# RaiA minibinder: mutation notes

Target, ribosome-associated translation inhibitor RaiA (bacterial): MKTDIRGVKKLISPAIREHAKRRIHFALGRFEDRILSLTLRLSDPNGPRGGKDKCCKIEAKLRGPSALFVEETGADLYAAIDLAVERLGHAIRRHVEKRKDVPRRAQPVFGWANLRE

Starting minibinder, the first parent sequence: SAEAAFESLPREDQRAAVDYAGRLVGFLAGEPEEELVEDVAEFYRLNFGEYLSEDESEELAREMVRYQRRRAAQ

Every structure and every outcome here is computed: a change in binding is a prediction, not a measurement.

## E3→Y + L24→M + F27→V + F48→K

So, the E3→Y + L24→M + F27→V + F48→K candidate versus the parent sequence: it is predicted to bind far weaker, and the parent stays. In the parent, E3 (helix 1) meets the target's W112, L24 and F27 (helix 2) cover its F69, and F48 (helix 3) lies on its P65. The model gives no reliable pose for the candidate, so its new contacts are unknown. Valine is much smaller than phenylalanine and may leave a gap at position 27, but four mutations came together and none can be singled out.

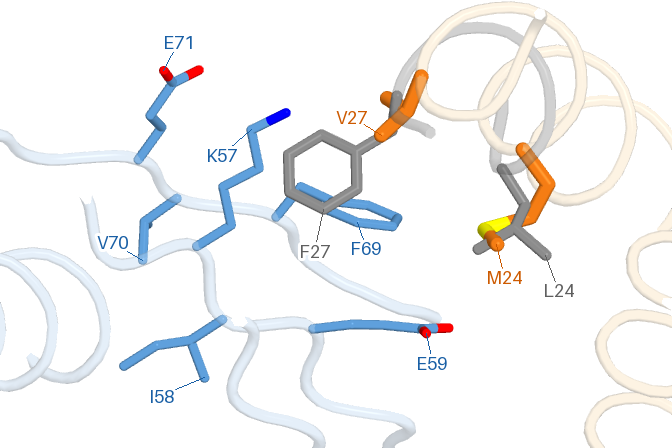
Close-up of F27→V and L24→M (old side chains gray, new ones orange) beside target residues K57, I58, E59, F69, V70 and E71 (blue). Here and below, any dashes link polar atoms that lie close in one sampled model; the text follows the consensus of the predictions, so the two can differ.

## E3→M + R23→L + E38→Y + R71→Y

Binding of this binder to the target, given E3→M + R23→L + E38→Y + R71→Y, is predicted to drop sharply. The parent is kept. M3 still rests on the target's W112 but loses E3's hydrogen bond to it. On helix 2, L23 still covers the target's F69, while R23's side-chain hydrogen bond to the backbone of A67 is gone. Y38 has only marginal contact, and Y71 has none. A likely factor is that leucine and methionine cannot replace the lost polar bonds.

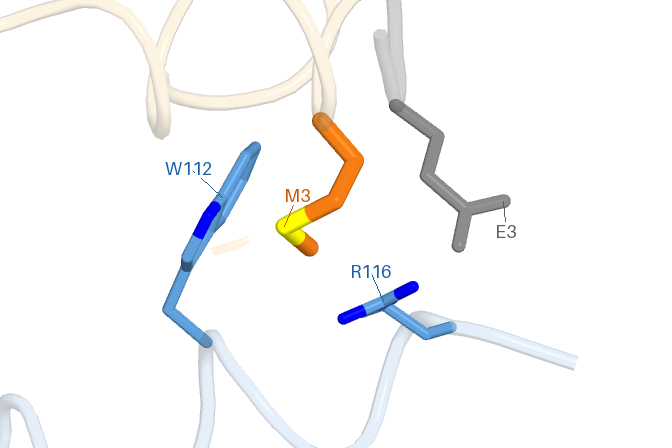
Close-up of E3→M with target residues W112 and R116.

## L46→R

Binding-wise, the L46→R candidate is predicted to be impaired, and the parent carries on. L46, on helix 3, sits against the target's L36. R46 still touches L36 and even gains a hydrogen bond to its backbone, but it also brings a positive charge close to the target's K2. Nearby, D39 loses its salt bridge with the target's R6, and E42 loses the one with K61. Repulsion between like charges probably outweighs the new bond.

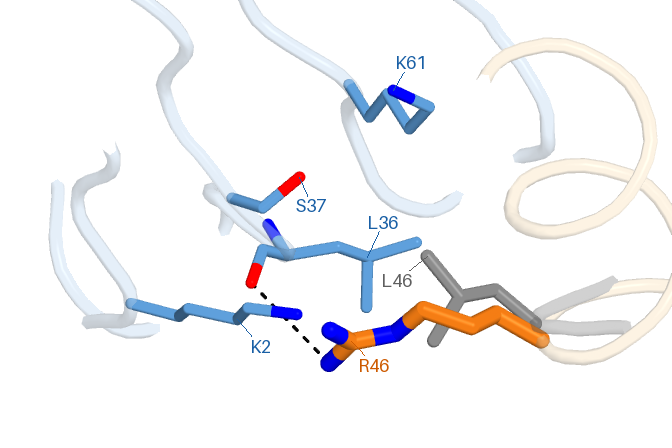
Close-up of L46→R with target residues K2, L36, S37 and K61.

## R23→M + L28→R + D39→Y + L46→A

So, the R23→M + L28→R + D39→Y + L46→A candidate versus the parent sequence: the prediction is far weaker binding, and the parent stays. In the parent, D39 (helix 3) forms salt bridges with the target's R6 and R41, and L28, in the loop after helix 2, also lies on R41. No trustworthy pose comes with the candidate. Swapping an acid for tyrosine and adding an arginine near target arginines plausibly hurts, though the mutations can't be separated.

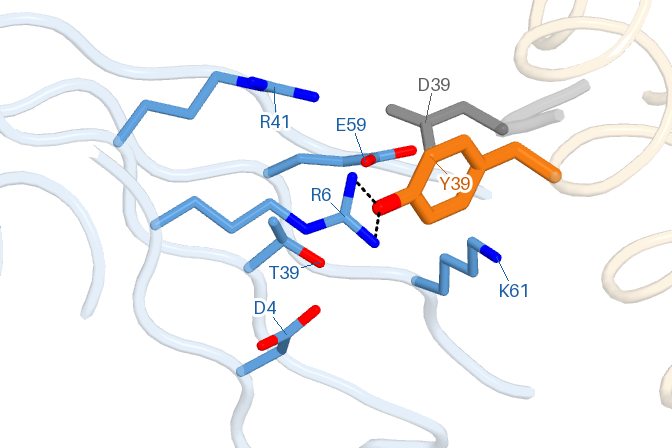
Close-up of D39→Y with target residues D4, R6, T39, R41, E59 and K61.

## F27→I

Binding of this binder to the target, given F27→I, is expected to fall a long way, so F27 is kept. The parent's F27, on helix 2, spans the target's K57, I58, F69 and V70, and its backbone hydrogen-bonds to K57. I27 keeps only F69, and the backbone bond goes too. Salt bridges from E35 to the target's R41 and from D39 to its R6 also vanish. With one mutation, the loss belongs to this position; isoleucine, smaller and not aromatic, probably fills the site poorly.

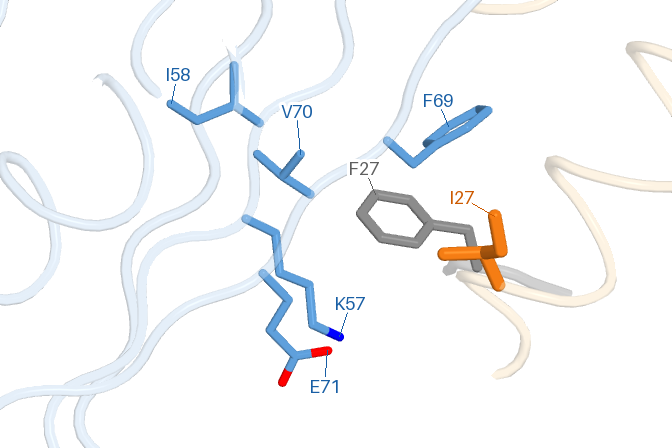
Close-up of F27→I with target residues K57, I58, F69, V70 and E71.

## R23→F + L60→I

Binding-wise, the R23→F + L60→I candidate is predicted to be worse than the parent, which remains in place. F23 stays on the target's F69 but cannot make R23's hydrogen bond to the backbone of A67. I60, on helix 4, holds the same contact with the target's W112 as L60 did. F27 also loses the target's I58, and D39 loses R6. The missing hydrogen bond is a reasonable suspect, not a proven one.

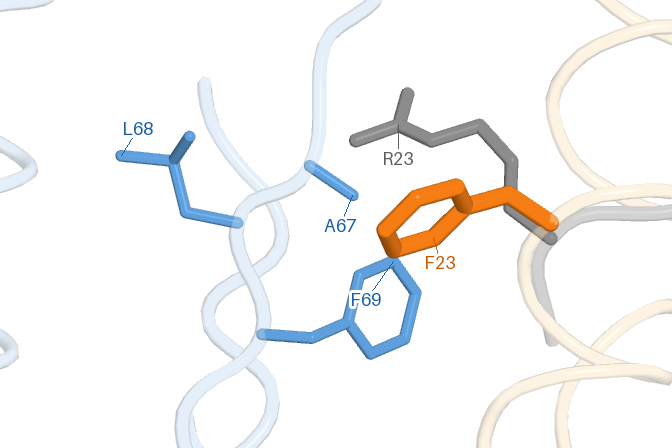
Close-up of R23→F with target residues A67, L68 and F69.

## R15→V + Q68→A

So, the R15→V + Q68→A candidate versus the parent sequence: it is predicted to bind tighter, and both mutations are carried forward. R15, on helix 2, only grazes the target's P108, and V15 only grazes Q107. Position 68, on helix 4, has no steady contact before or after. The contacts therefore don't explain the gain. Removing a positive charge may suit a target rich in lysine and arginine, but that is a guess, and the two mutations aren't separated.

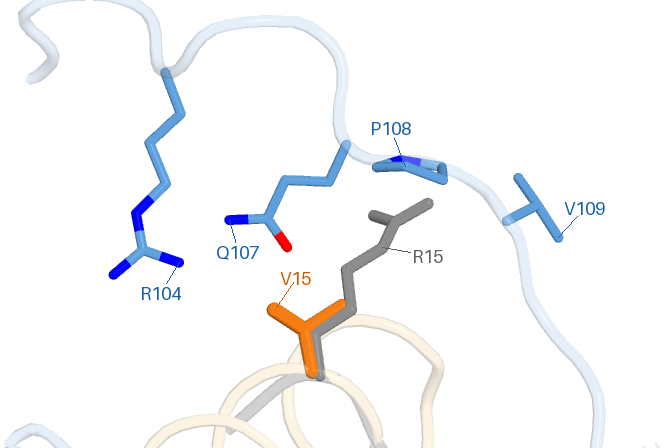
Close-up of R15→V with target residues R104, Q107, P108 and V109.

## V15→I + E42→D + L60→R + R70→H

Binding of this binder to the target, given V15→I + E42→D + L60→R + R70→H, is predicted to decline, and the parent is unchanged. E42, on helix 3, has salt bridges with the target's K2 and K61; the shorter D42 makes neither. R60 leaves the target's W112, as do A2, E3 and F6 on helix 1. H70 drops R70's hydrogen bond to the backbone of L115. Charged arginine is probably a poor stand-in for leucine beside tryptophan, but the blame may be shared.

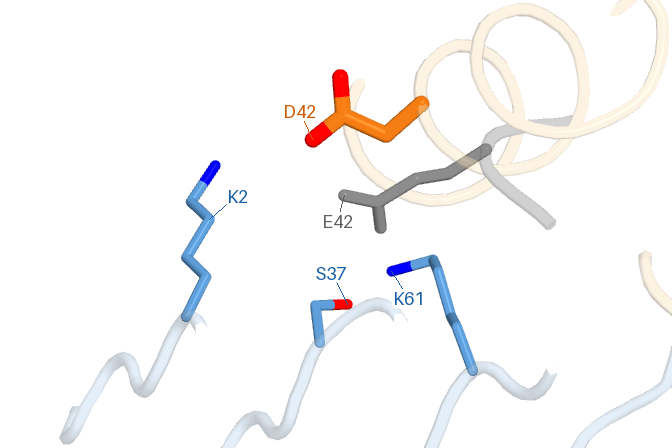
Close-up of E42→D with target residues K2, S37 and K61.

## L24→E + M64→I + Y67→I + R70→H

Binding-wise, the L24→E + M64→I + Y67→I + R70→H candidate is predicted to be badly impaired, so the parent stays. In the parent, L24 covers the target's F69, while M64 and Y67 (helix 4) rest on L115 and R70 hydrogen-bonds to that residue's backbone. The candidate's pose is too uncertain to read. A charged glutamate is an unlikely partner for phenylalanine, which may be part of the problem.

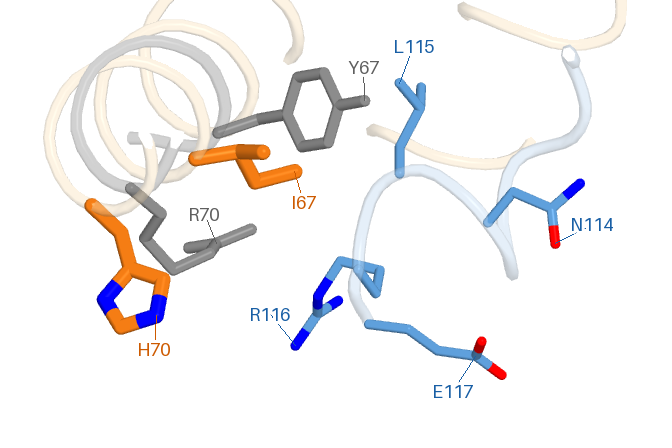
Close-up of Y67→I and R70→H with target residues N114, L115, R116 and E117.

## R23→K + L24→M + F27→L + N47→L

So, the R23→K + L24→M + F27→L + N47→L candidate versus the parent sequence: it is modelled as a far weaker binder, and nothing is carried forward. Three of the mutations fall on helix 2, where R23, L24 and F27 all meet the target's F69. The fourth, on helix 3, replaces N47 beside P65. There is again no dependable pose. Leucine lacks the aromatic ring of F27, a plausible but unisolated cause.

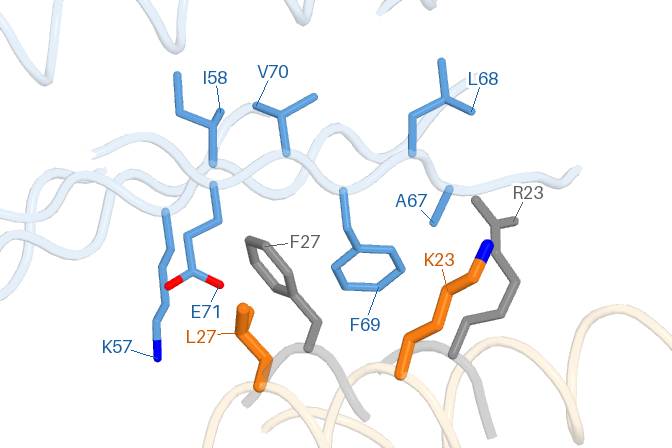
Close-up of F27→L and R23→K with target residues K57, I58, A67, L68, F69, V70 and E71.

## E3→D + R23→Q + F48→S + E63→M

Binding of this binder to the target, given E3→D + R23→Q + F48→S + E63→M, is predicted to plunge, and the parent holds. D3 gains a salt bridge with the target's R116 but leaves W112, which A2 and L60 also lose. Q23 keeps F69 without the bond to A67's backbone. S48 no longer reaches P65, while M63 (helix 4) stays on W112. D39 trades the target's R6 for K61. Small, polar serine probably cannot replace phenylalanine's greasy surface, though this is one change among four.

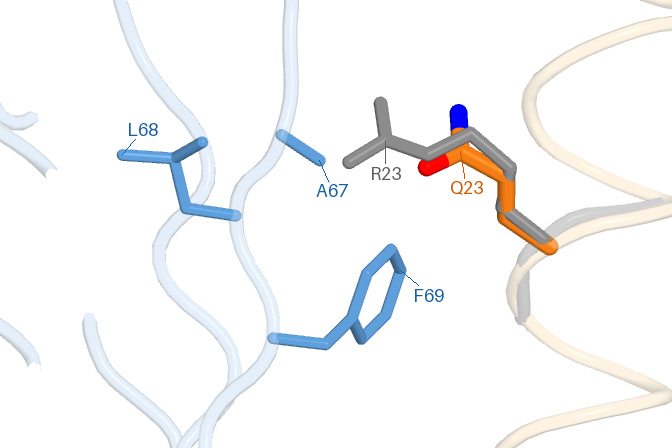
Close-up of R23→Q with target residues A67, L68 and F69.

## N47→S

Binding-wise, the N47→S candidate is predicted to be improved, and S47 joins the parent. Position 47, on helix 3, touches the target's P65 both before and after, so the contacts don't account for the gain. The smaller serine may simply fit better beside proline. As the only mutation here, it does earn the credit.

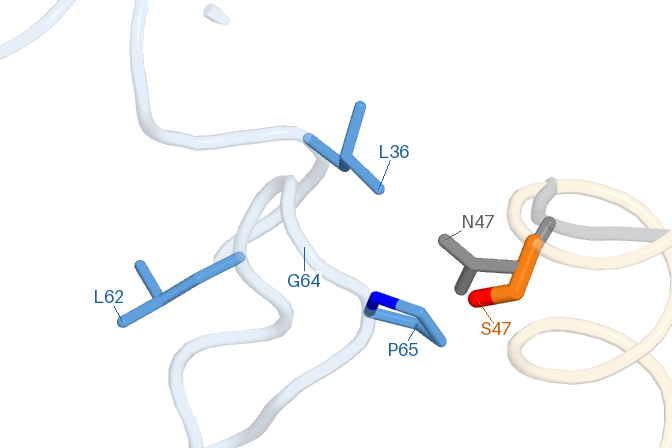
Close-up of N47→S with target residues L36, L62, G64 and P65.

## E59→A

So, the E59→A candidate versus the parent sequence: the two are predicted to bind about the same, and the parent keeps its E59. This binder residue, on helix 4, has no steady contact with the target, nor does its alanine replacement. R70 loses a hydrogen bond to the backbone of the target's E117, with no clear predicted cost. A position away from the interface would be expected to matter little.

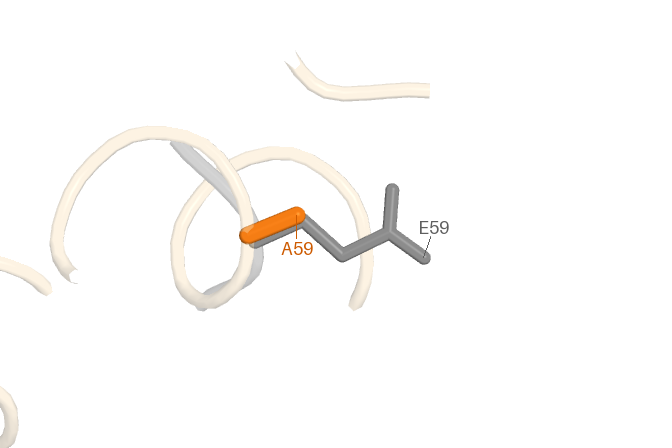
Close-up of E59→A, with no target residue near enough to be drawn.

## A2→M + G26→R + A29→P + D55→E

Binding of this binder to the target, given A2→M + G26→R + A29→P + D55→E, is predicted to rise, and all four mutations are carried forward. M2, on helix 1, stays on the target's W112. P29, in the loop after helix 2, lightly brushes K57; R26 and E55 make no steady contact. E35 loses its salt bridge with R41, and E63 leaves W112. Methionine offers W112 more nonpolar surface than alanine, which may help, but the gain belongs to the group.

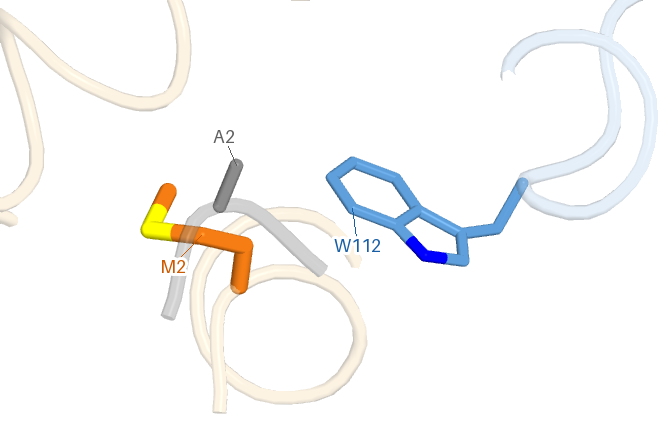
Close-up of A2→M with target residue W112.

## M2→R + E7→Q + E42→K + L46→V

Binding-wise, the M2→R + E7→Q + E42→K + L46→V candidate is predicted to be much worse, and the parent remains. R2 still meets the target's W112, Q7 grazes it as E7 did, and V46 stays on L36. K42 touches K61 but gives up the salt bridges to K2 and K61; D39 gains one with R6. Lysine facing two lysines should repel them, the likeliest reason among the four.

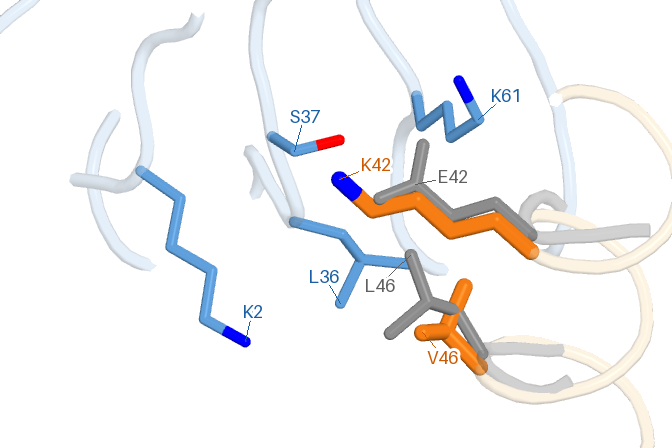
Close-up of E42→K and L46→V with target residues K2, L36, S37 and K61.

## R23→Y + L28→A + E35→K + R70→Q

So, the R23→Y + L28→A + E35→K + R70→Q candidate versus the parent sequence: much weaker binding is predicted, and the parent stands. Y23 keeps F69 but not the bond to A67's backbone, and L24 loses F69. A28 remains on R41. K35, on helix 3, puts a positive charge near the target's R6, and Q70 loses the bond to L115's backbone. New salt bridges from E3 to R116, and from E31 and D39 to R6, evidently don't compensate; D39 also loses K61. The lost hydrogen bonds are a plausible shared cause.

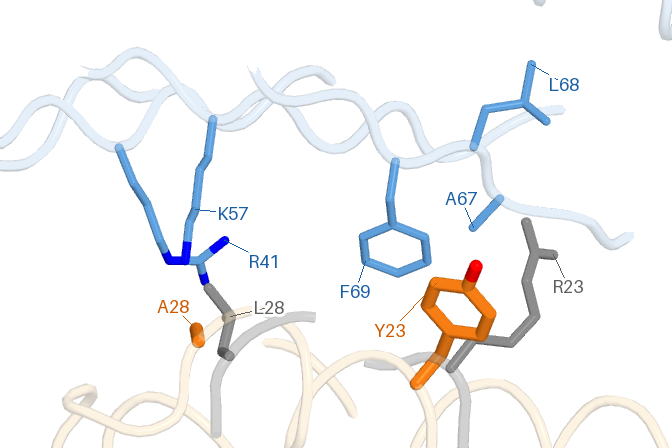
Close-up of R23→Y and L28→A with target residues R41, K57, A67, L68 and F69.

## E42→I + L46→Y + F48→Y + E63→V

Binding of this binder to the target, given E42→I + L46→Y + F48→Y + E63→V, is predicted to fall steeply, so the parent is kept. In the parent, E42 pairs with the target's K2 and K61, L46 lies on L36, F48 covers P65, and E63 only skims L115. The candidate's own pose is unreliable. Uncharged isoleucine cannot pair with the lysines, a probable contributor.

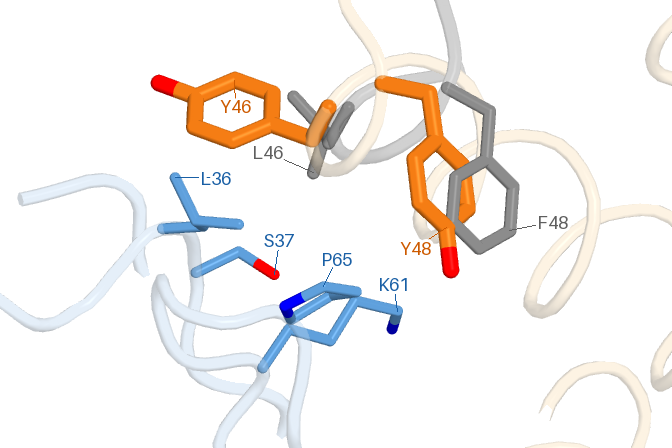
Close-up of L46→Y and F48→Y, with the candidate laid onto the parent's pose, beside target residues L36, S37, K61 and P65.

## Best design overall

The best design is the parent left standing: the start plus R15→V, Q68→A, N47→S, A2→M, G26→R, A29→P and D55→E. It is predicted to bind far better than the start: SMEAAFESLPREDQVAAVDYAGRLVRFLPGEPEEELVEDVAEFYRLSFGEYLSEEESEELAREMVRYARRRAAQ

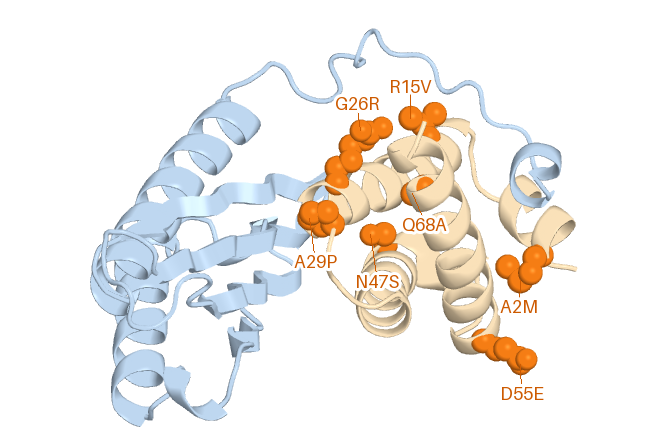
The whole final complex, with the target pale blue, the binder pale orange, and the side chains that differ from the start shown as orange spheres.

## What RaiA wants from a binder

The predictions favor phenylalanine at 27, against the target's K57, I58, F69 and V70. Isoleucine alone is costly there, and valine and leucine appear only in failing groups. Beside it, arginine at 23 covers F69 and hydrogen-bonds to the backbone of A67. All six replacements sit in losing groups, so its own share is unproven. Leucine at 24 has similar, equally indirect support.

Helix 3 favors acids at 39 and 42, facing the target's arginines and lysines. Shortening, neutralizing or reversing E42 occurs only in losing groups. Position 46 favors a nonpolar side chain on L36, and arginine there is worse by itself. F48 suits P65, though its replacements were never tested alone, while serine at 47 is a clear predicted gain.

Around W112 and L115, the predictions favor mostly nonpolar cover from M2, F6, L60, M64 and Y67, with R70 bonding to L115's backbone. The mutations here came in groups, so these preferences are tentative.

What to avoid is extra positive charge near K2, R6, R41 or K61, and small or nonaromatic side chains at 27. Keeping a contact is not enough: several losing candidates still touch F69 or W112. Nor do contacts explain everything, since some predicted gains come at positions that hardly meet the target.